# Side-chain swaps in a minibinder against nicotinamide-nucleotide amidase

A loop asparagine, ringed by polar side chains from the binder, marked one end of the site on Sphingobacterium nicotinamide-nucleotide amidase. The starting design, a 65-residue minibinder, laid its first helix across the neighbouring hydrophobic surface, with further contacts from its second helix. All structures and changes in binding described here were computed, not measured.

Target sequence: MKRKIDEPAMHRCGEYLAERGLKLMCAESMTAGFLSSTWALEVCSGNYYLGSIVCYDDSIKKNLLGIPQSILDAHTAESIETTLALVEGLEKLVADADVYVAVTGLAFDSPNPNQHRPVGTVYYVFSYRGKRKVFEKHFEGNAGAILIQTCNSIYADLYKWIQQFN

Starting binder: PSDAARRKGMLLYQYVQLARMNLAHARAKGTPAEIRRDEAQLREAEREFSEHLDRFPALRPAYGL

In silico complex, binder last:
């Protein structure tokens, strides 16, 4: 692959969480298990990583994470509003985690005629003990490049953001 | 093989899977130029993975090789 996972950034983020005993839970749509896989491959993951919900289809967002159909209708599945709601649903489902990450976005053209955002648009949201941070990113390249850049951006932004509170 | 070699092998294998996904999409909906680009990326990912397995042949059974 021309683009690679930033392994030092992944490790810095994971080591920080592990050293502080912080437990991480994720909800991912667009990344389709790739974010989960890279978290699990980080050498410290056994000390912080609880797991992920791969909520790829809207039915999983609704039925497992409790996303109202009205949010999906109003904002589409790939939006700040849906990504915030995924974090909220994840907090209710797995109340004992410390850090929550949700991600949505477009690695391919959407079949939804109401989705007008370009391919490469990515939203992710962090939550830590009631504090939240929303991100909107735009990445270039094919689907694989977008997934890799998404993971790298999450590692860097989470590491930077979470340090402010510990 | 070390834990680091095992983890690197798994990451390189994921790059192969991402490249396969990209190429399948390009063949279904892409241009000839996009197909050629994604074929080249798949060959590169496959080469990197193969070289890693050549350096650490004890890893091959985990991948059915």
């Amino acid at each position: 692959m021309k683009r690679k996972i930033d392994e030092p950034a992944m490790h810095r983020c994971g080591e920080y969480l592990a050293e502080r005993g912080l437990k991480l839970m994720c909800a991912e749509s667009m990344t389709a298990g790739f974010l989960s896989s890279t978290w699990a491959l980080e050498v410290c993951s056994g000390n912080y990583y609880l797991g992920s919900i791969v909520c790829y289809d809207d039915s999983i967002k609704k039925n497992l994470l409790g996303i109202p159909q009205s949010i999906l209708d109003a904002h589409t599945a790939e939006s700040i509003e849906t990504t915030l709601a995924l974090v909220e649903g994840l907090e209710k489902l797995v109340a004992d985690a410390d850090v929550y990450v949700a991600v949505t976005g477009l690695a391919f053209d959407s079949p939804n005629p109401n989705q007008h955002r370009p391919v490469g648009t990515v939203y992710y949201v962090f939550s830590y003990r009631g504090k939240r941070k929303v991100f909107e990113k735009h990445f270039e390249g094919n689907a694989g490049a977008i997934l890799i850049q998404t993971c790298n951006s999450i590692y860097a932004d989470l590491y930077k953001w979470i340090q402010q509170f510990n | 093989p070390s834990d680091a070699a095992r983890r690197k092998g798994m990451l390189l294998y994921q790059y192969v899977q991402l490249a396969r996904m990209n190429l399948a999409h390009a063949r279904a909906k892409g241009t000839p130029a996009e197909i050629r680009r994604d074929e080249a990326q798949l060959r590169e990912a496959e080469r990197e993975f193969s070289e890693h397995l050549d350096r650490f042949p004890a890893l091959r059974p985990a991948y059915g090789l």

Each variant was made from and compared with the baseline, the best design up to that point. All swaps were in the binder.

## Phenylalanine for Asp3, aspartate for Glu44

The first variant had phenylalanine in place of Asp3, which grazed target Val43, and aspartate in place of Glu44, which had no stable target contact. The model indicated a weaker interface. The variant could not be placed reliably on the target, and neither swap could be singled out.

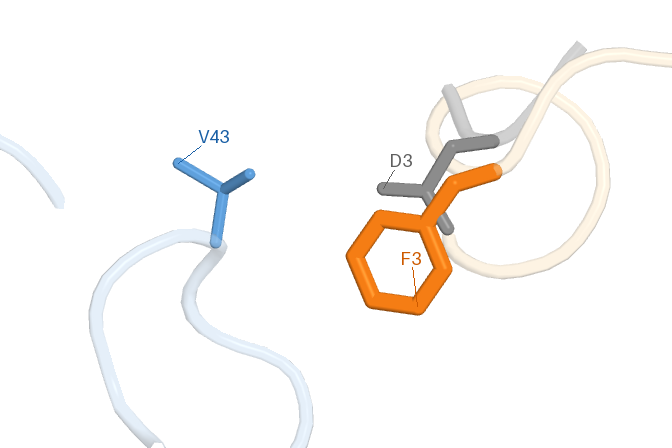
Phenylalanine (orange) in place of Asp3 (gray), with target Val43 (blue). In every panel, a dashed line is a polar contact in that particular model; the discussion ignores those that don't recur across predictions.

## Lysine for Arg7, arginine for Glu48

Lysine went in place of Arg7, which hydrogen-bonded to the backbone of target Leu41 and lay against Leu41 and Val43. Arginine replaced Glu48, the salt-bridge partner of target Lys4. Predicted binding worsened. No dependable pose emerged, though lysine's shorter reach or repulsion between Arg48 and target Lys4 may have contributed.

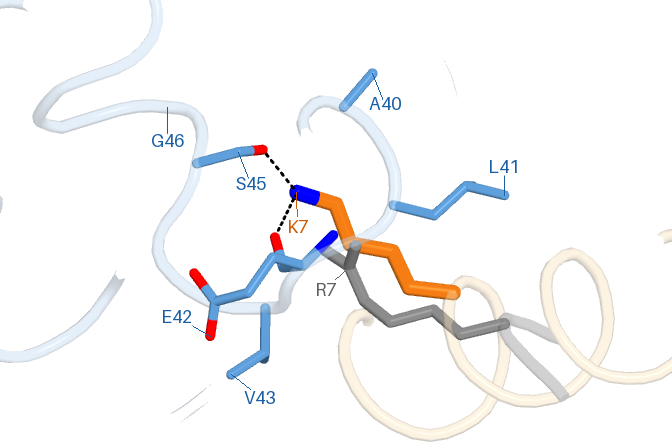
Lysine in place of Arg7, with target Leu41, Glu42 and Val43.

## Glutamine for Arg7, valine for Ala19

This variant carried glutamine in place of Arg7, the partner of target Leu41 and Val43, and valine in place of Ala19, which had no steady partner. The computed binding outlook was negative. The pose was uncertain, and the two effects could not be separated.

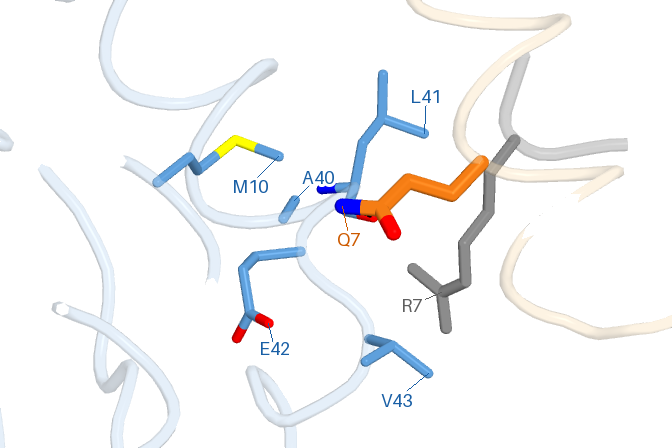
Glutamine in place of Arg7, with target Met10, Leu41 and Val43.

## Isoleucine for Arg7

Isoleucine in place of Arg7 changed only the side chain that met target Leu41 and Val43. With this swap, predicted binding weakened sharply. No reliable pose was available, but an isoleucine side chain cannot hydrogen-bond to the target backbone, a plausible cause.

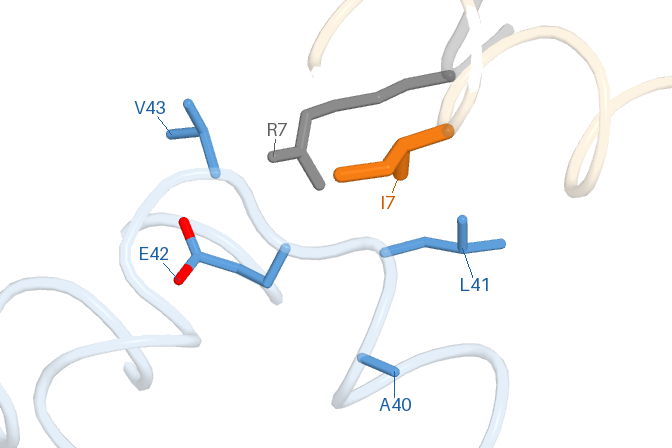
Isoleucine in place of Arg7, with target Ala40 through Val43.

## Histidine for Tyr15

Histidine went in place of Tyr15, which rested against target Lys4 and Ile148 and hydrogen-bonded to the Ile5 backbone. According to the model, the interface weakened. The binder's placement was unresolved; the smaller ring perhaps could not span the same partners.

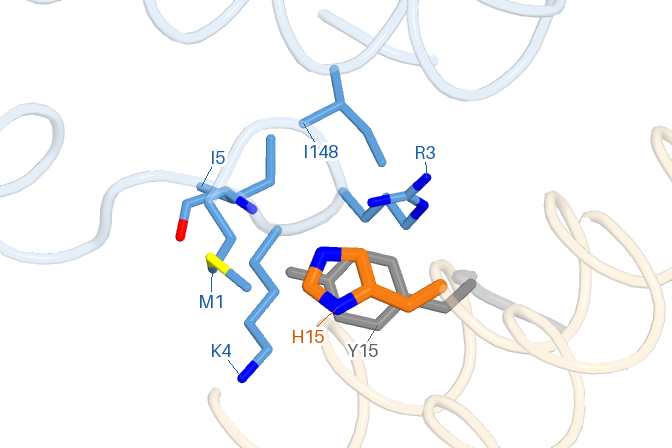
Histidine in place of Tyr15, with target Lys4, Ile5 and Ile148.

## Serine for Gln41

Serine in place of Gln41 altered a second-helix residue that hydrogen-bonded to target Asn142, the loop asparagine. Binding was predicted to worsen. Serine may have been too short to reach the target, but there was no trustworthy pose to confirm this.

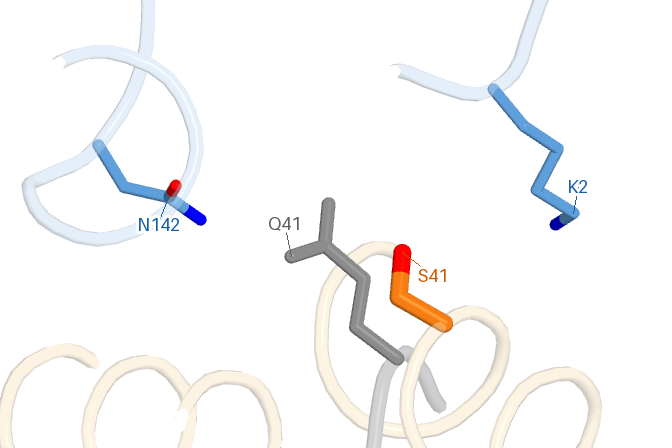
Serine in place of Gln41, with target Lys2 and Asn142.

## Glycine for Ala19

Glycine went in place of Ala19, a first-helix residue without a lasting target contact. The computed outlook for binding was strongly positive, and the variant became the baseline. Gly19 made no steady contact either, so the contacts did not explain the gain.

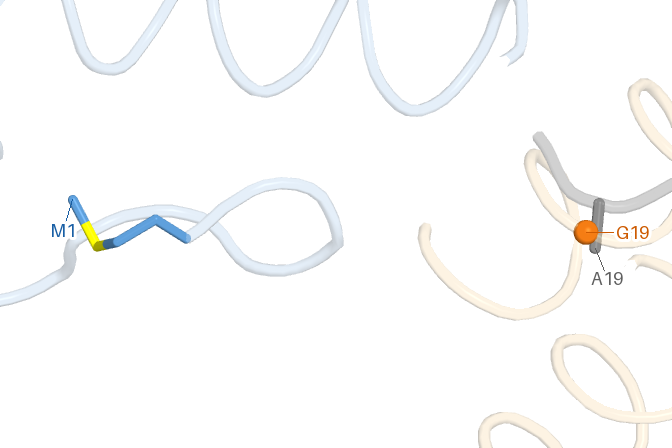
Glycine in place of Ala19, with target Met1.

## Serine for Gln14, aspartate for Glu48

Serine went in place of Gln14, which in the new baseline lay against target Phe34 and hydrogen-bonded to Ser37. Aspartate replaced Glu48, the partner of target Lys4. With both swaps, modelled binding weakened. Ser14 only brushed Phe34 and Asp48 scarcely reached Lys4, although binder Tyr15 gained packing against target Ile5. Either shortening could have caused the decline.

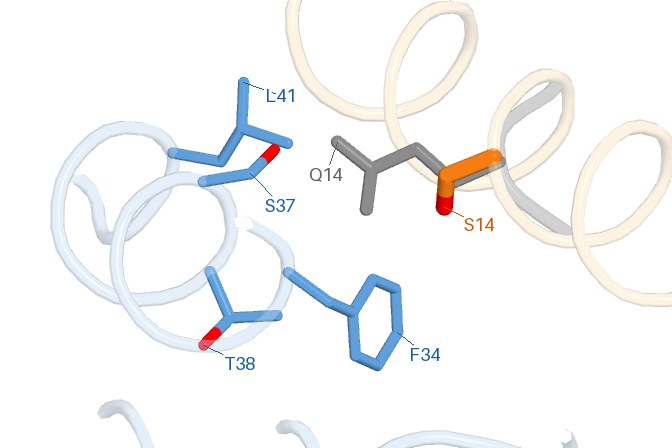
Serine in place of Gln14, with target Phe34, Ser37, Thr38 and Leu41.

## Valine for Gln14

Valine in place of Gln14 put a branched, nonpolar group at the position that met target Phe34 and Ser37. The model indicated a much weaker interface and gave no dependable pose. Valine's short reach and inability to hydrogen-bond were possible reasons.

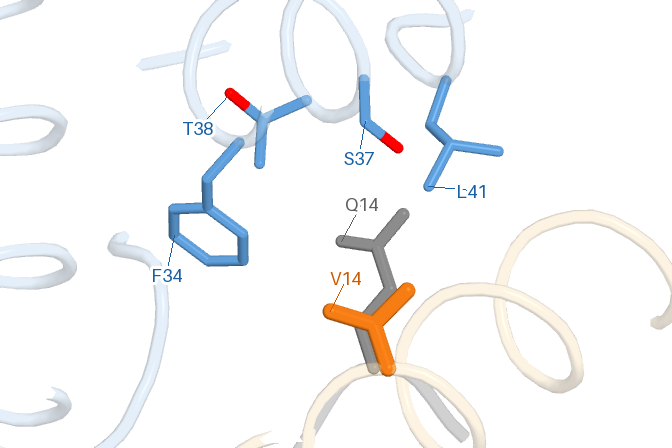
Valine in place of Gln14, overlaid on the earlier design's pose, with target Phe34 and Ser37.

## Lysine for Gln14, glycine for Ala58

Lysine went in place of Gln14, beside target Phe34 and Ser37, and glycine in place of Ala58, a third-helix residue with no stable target contact. Predicted binding improved greatly, and both swaps were carried forward. Lys14 kept the Ser37 hydrogen bond and packed against target Phe34, Ser37 and Leu41, while binder Leu11 also gained contact with Leu41. A long aliphatic stem with a polar tip appeared to suit this mixed surface, although its effect was not isolated from that of Gly58.

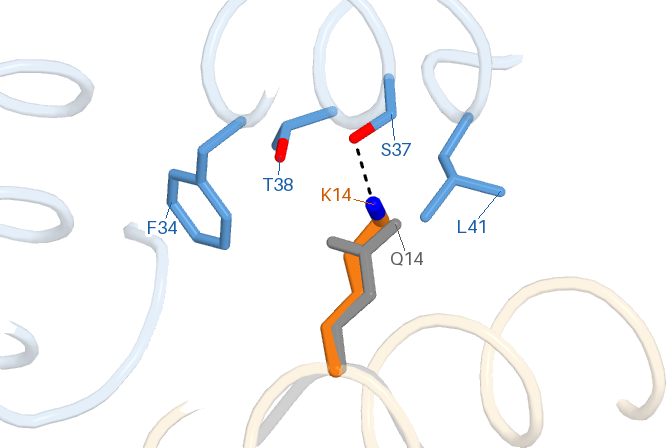
Lysine in place of Gln14, with target Phe34, Ser37, Thr38 and Leu41.

## Glutamine for Arg7

Glutamine in place of Arg7, which still hydrogen-bonded to the backbone of target Leu41, was now tested alone. The predicted outlook was strongly negative. Gln7 lost that bond and made only glancing contact with target Glu7, Met10 and Leu41 through Val43. Together with the earlier swaps here, this suggested a need for arginine's length and guanidinium group.

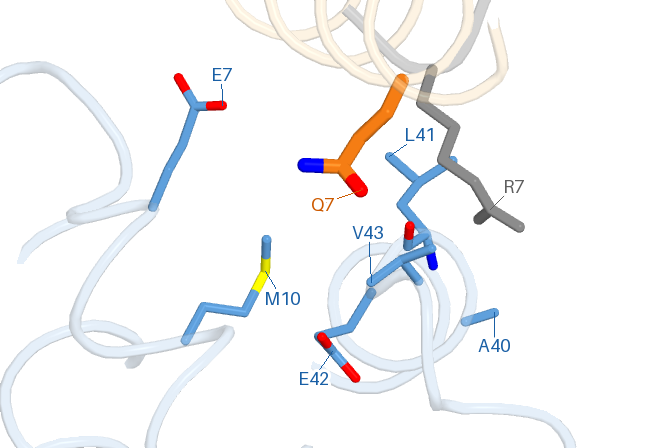
Glutamine in place of Arg7, with target Glu7, Met10, Leu41 and Val43.

## Aspartate for Asn22

Aspartate went in place of Asn22, which packed against target Asn142 and hydrogen-bonded to it and to the Gly144 backbone. With this swap, computed binding improved, giving a new baseline. Asp22 kept those contacts and added a salt bridge to target Arg3 and a hydrogen bond to the Ala143 backbone. Binder Tyr15 gained packing against target Ile5, while Gln41 lost its bond to Asn142. The carboxylate probably suited both the arginine and the backbone amides at the start of a target helix.

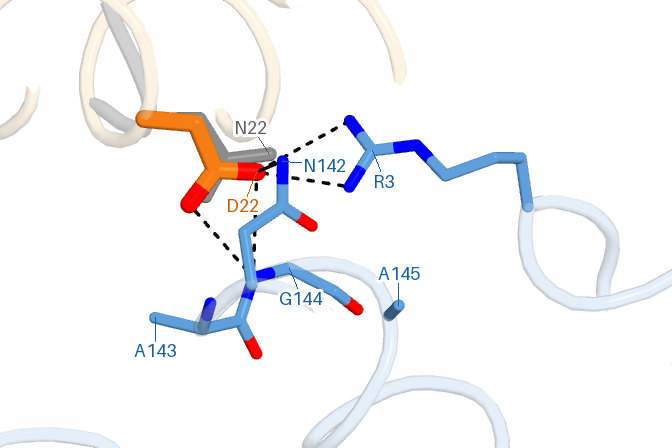
Aspartate in place of Asn22, with target Arg3 and Asn142 through Ala145.

## Isoleucine for Lys14

Isoleucine went in place of Lys14, which contacted target Phe34, Ser37 and Leu41. The model showed a greatly weakened interface. Ile14 merely skimmed Ser37 and Leu41, losing the hydrogen bond and the Phe34 packing. As with valine, hydrophobicity seemed no substitute for reach and a polar tip.

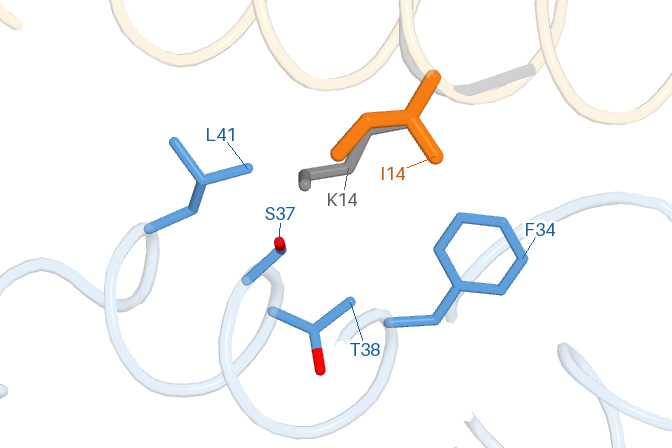
Isoleucine in place of Lys14, with target Phe34, Ser37, Thr38 and Leu41.

## Isoleucine for Tyr15, histidine for Met21

This variant had isoleucine in place of Tyr15, which spanned target Lys4, Ile5 and Ile148, and histidine in place of Met21, which lay on target Phe108 and Ala143. Binding was expected to worsen. Ile15 retained only Ile148, and His21 only Phe108. Binder Leu11 lost target Ile5, and Asp22 its bond to Ala143, while binder Lys8, Lys14 and Gln41 gained contacts. The earlier histidine swap at position 15 pointed to the missing tyrosine, without excluding a cost from His21.

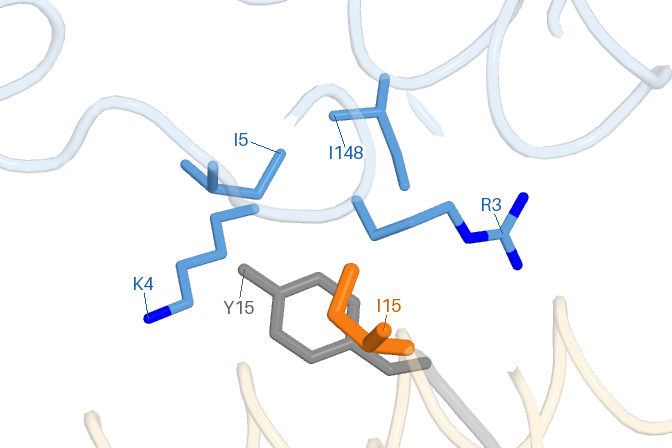
Isoleucine in place of Tyr15, with target Arg3, Lys4, Ile5 and Ile148.

## Glutamate for Met10, lysine for Met21

Glutamate went in place of Met10, which rested on target Leu41, and lysine in place of Met21, the partner of target Phe108 and Ala143. The computed outlook was roughly neutral, and the baseline was kept. Glu10 still packed against Leu41, but Lys21 had no steady contact and Asp22 lost its bond to Ala143. Neither methionine appeared essential, unless the swaps offset each other.

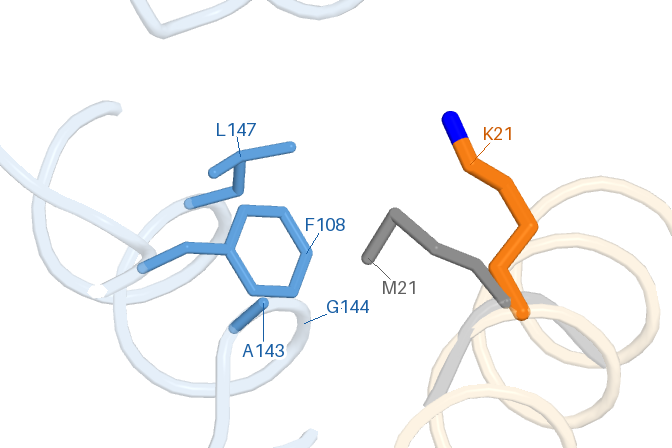
Lysine in place of Met21, with target Phe108, Ala143, Gly144 and Leu147.

## Valine for Asp22

Valine went in place of Asp22, which engaged target Arg3, Asn142 and the backbone of Ala143 and Gly144. With valine, predicted binding fell steeply. Val22 lay against Asn142 and Ala143 but formed no salt bridge or hydrogen bond, the likely cause. Binder Tyr15 also lost packing against target Ile5, and new contacts from Lys14 to target Thr38 and from Gln41 to Asn142 did not compensate.

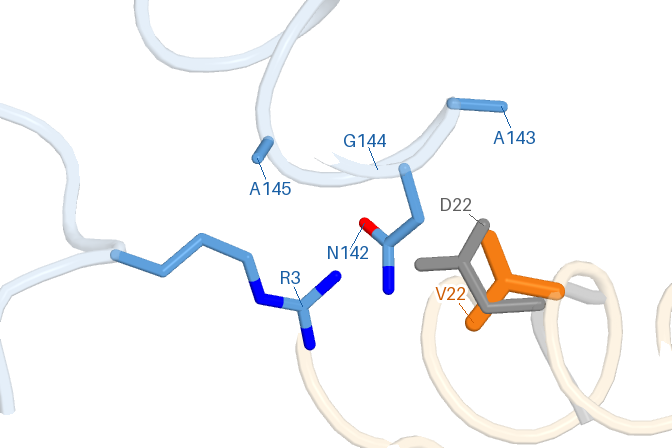
Valine in place of Asp22, with target Arg3 and Asn142 through Ala145.

## Valine for Leu11

Valine went in place of Leu11, which nestled among target Ile5, Glu7 and Leu41. The model indicated a weaker interface. Val11 only grazed those residues, probably because it was too short to fill the space between them.

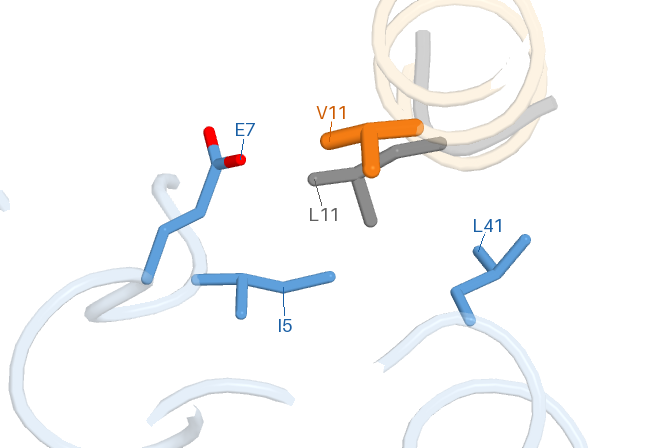
Valine in place of Leu11, with target Ile5, Glu7 and Leu41.

## The final design and what the predictions favored

The best design carried lysine in place of Gln14, glycine in place of Ala19 and Ala58, and aspartate in place of Asn22. It was predicted to bind far better than the start, with a confidently modelled interface.

Final binder: PSDAARRKGMLLYKYVQLGRMDLAHARAKGTPAEIRRDEAQLREAEREFSEHLDRFPGLRPAYGL

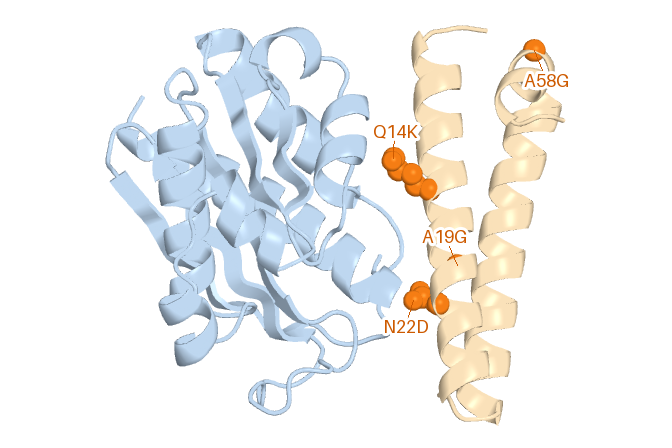
The final complex, with the target pale blue, the binder pale orange and the changed side chains as orange spheres.

The predictions favored an interface carried by the binder's first helix. They preferred arginine at position 7 for the backbone of target Leu41, leucine at 11 to fill the space beside it, and tyrosine at 15 to bridge target Lys4, Ile5 and Ile148. Position 14 did best with a long, polar-tipped side chain across target Phe34 and Ser37, and position 22 with a carboxylate facing target Arg3 and Asn142 through Gly144. Glycine was favored at 19 for reasons the contacts did not reveal.

On the second helix, glutamine was preferred to serine at 41, and the support for Glu48 came only from paired swaps. Positions 10 and 21 appeared more tolerant. The predictions argued chiefly against shortening the side chains that reached the target, and against valine or isoleucine wherever they were tried at positions 7, 11, 14, 15 and 22.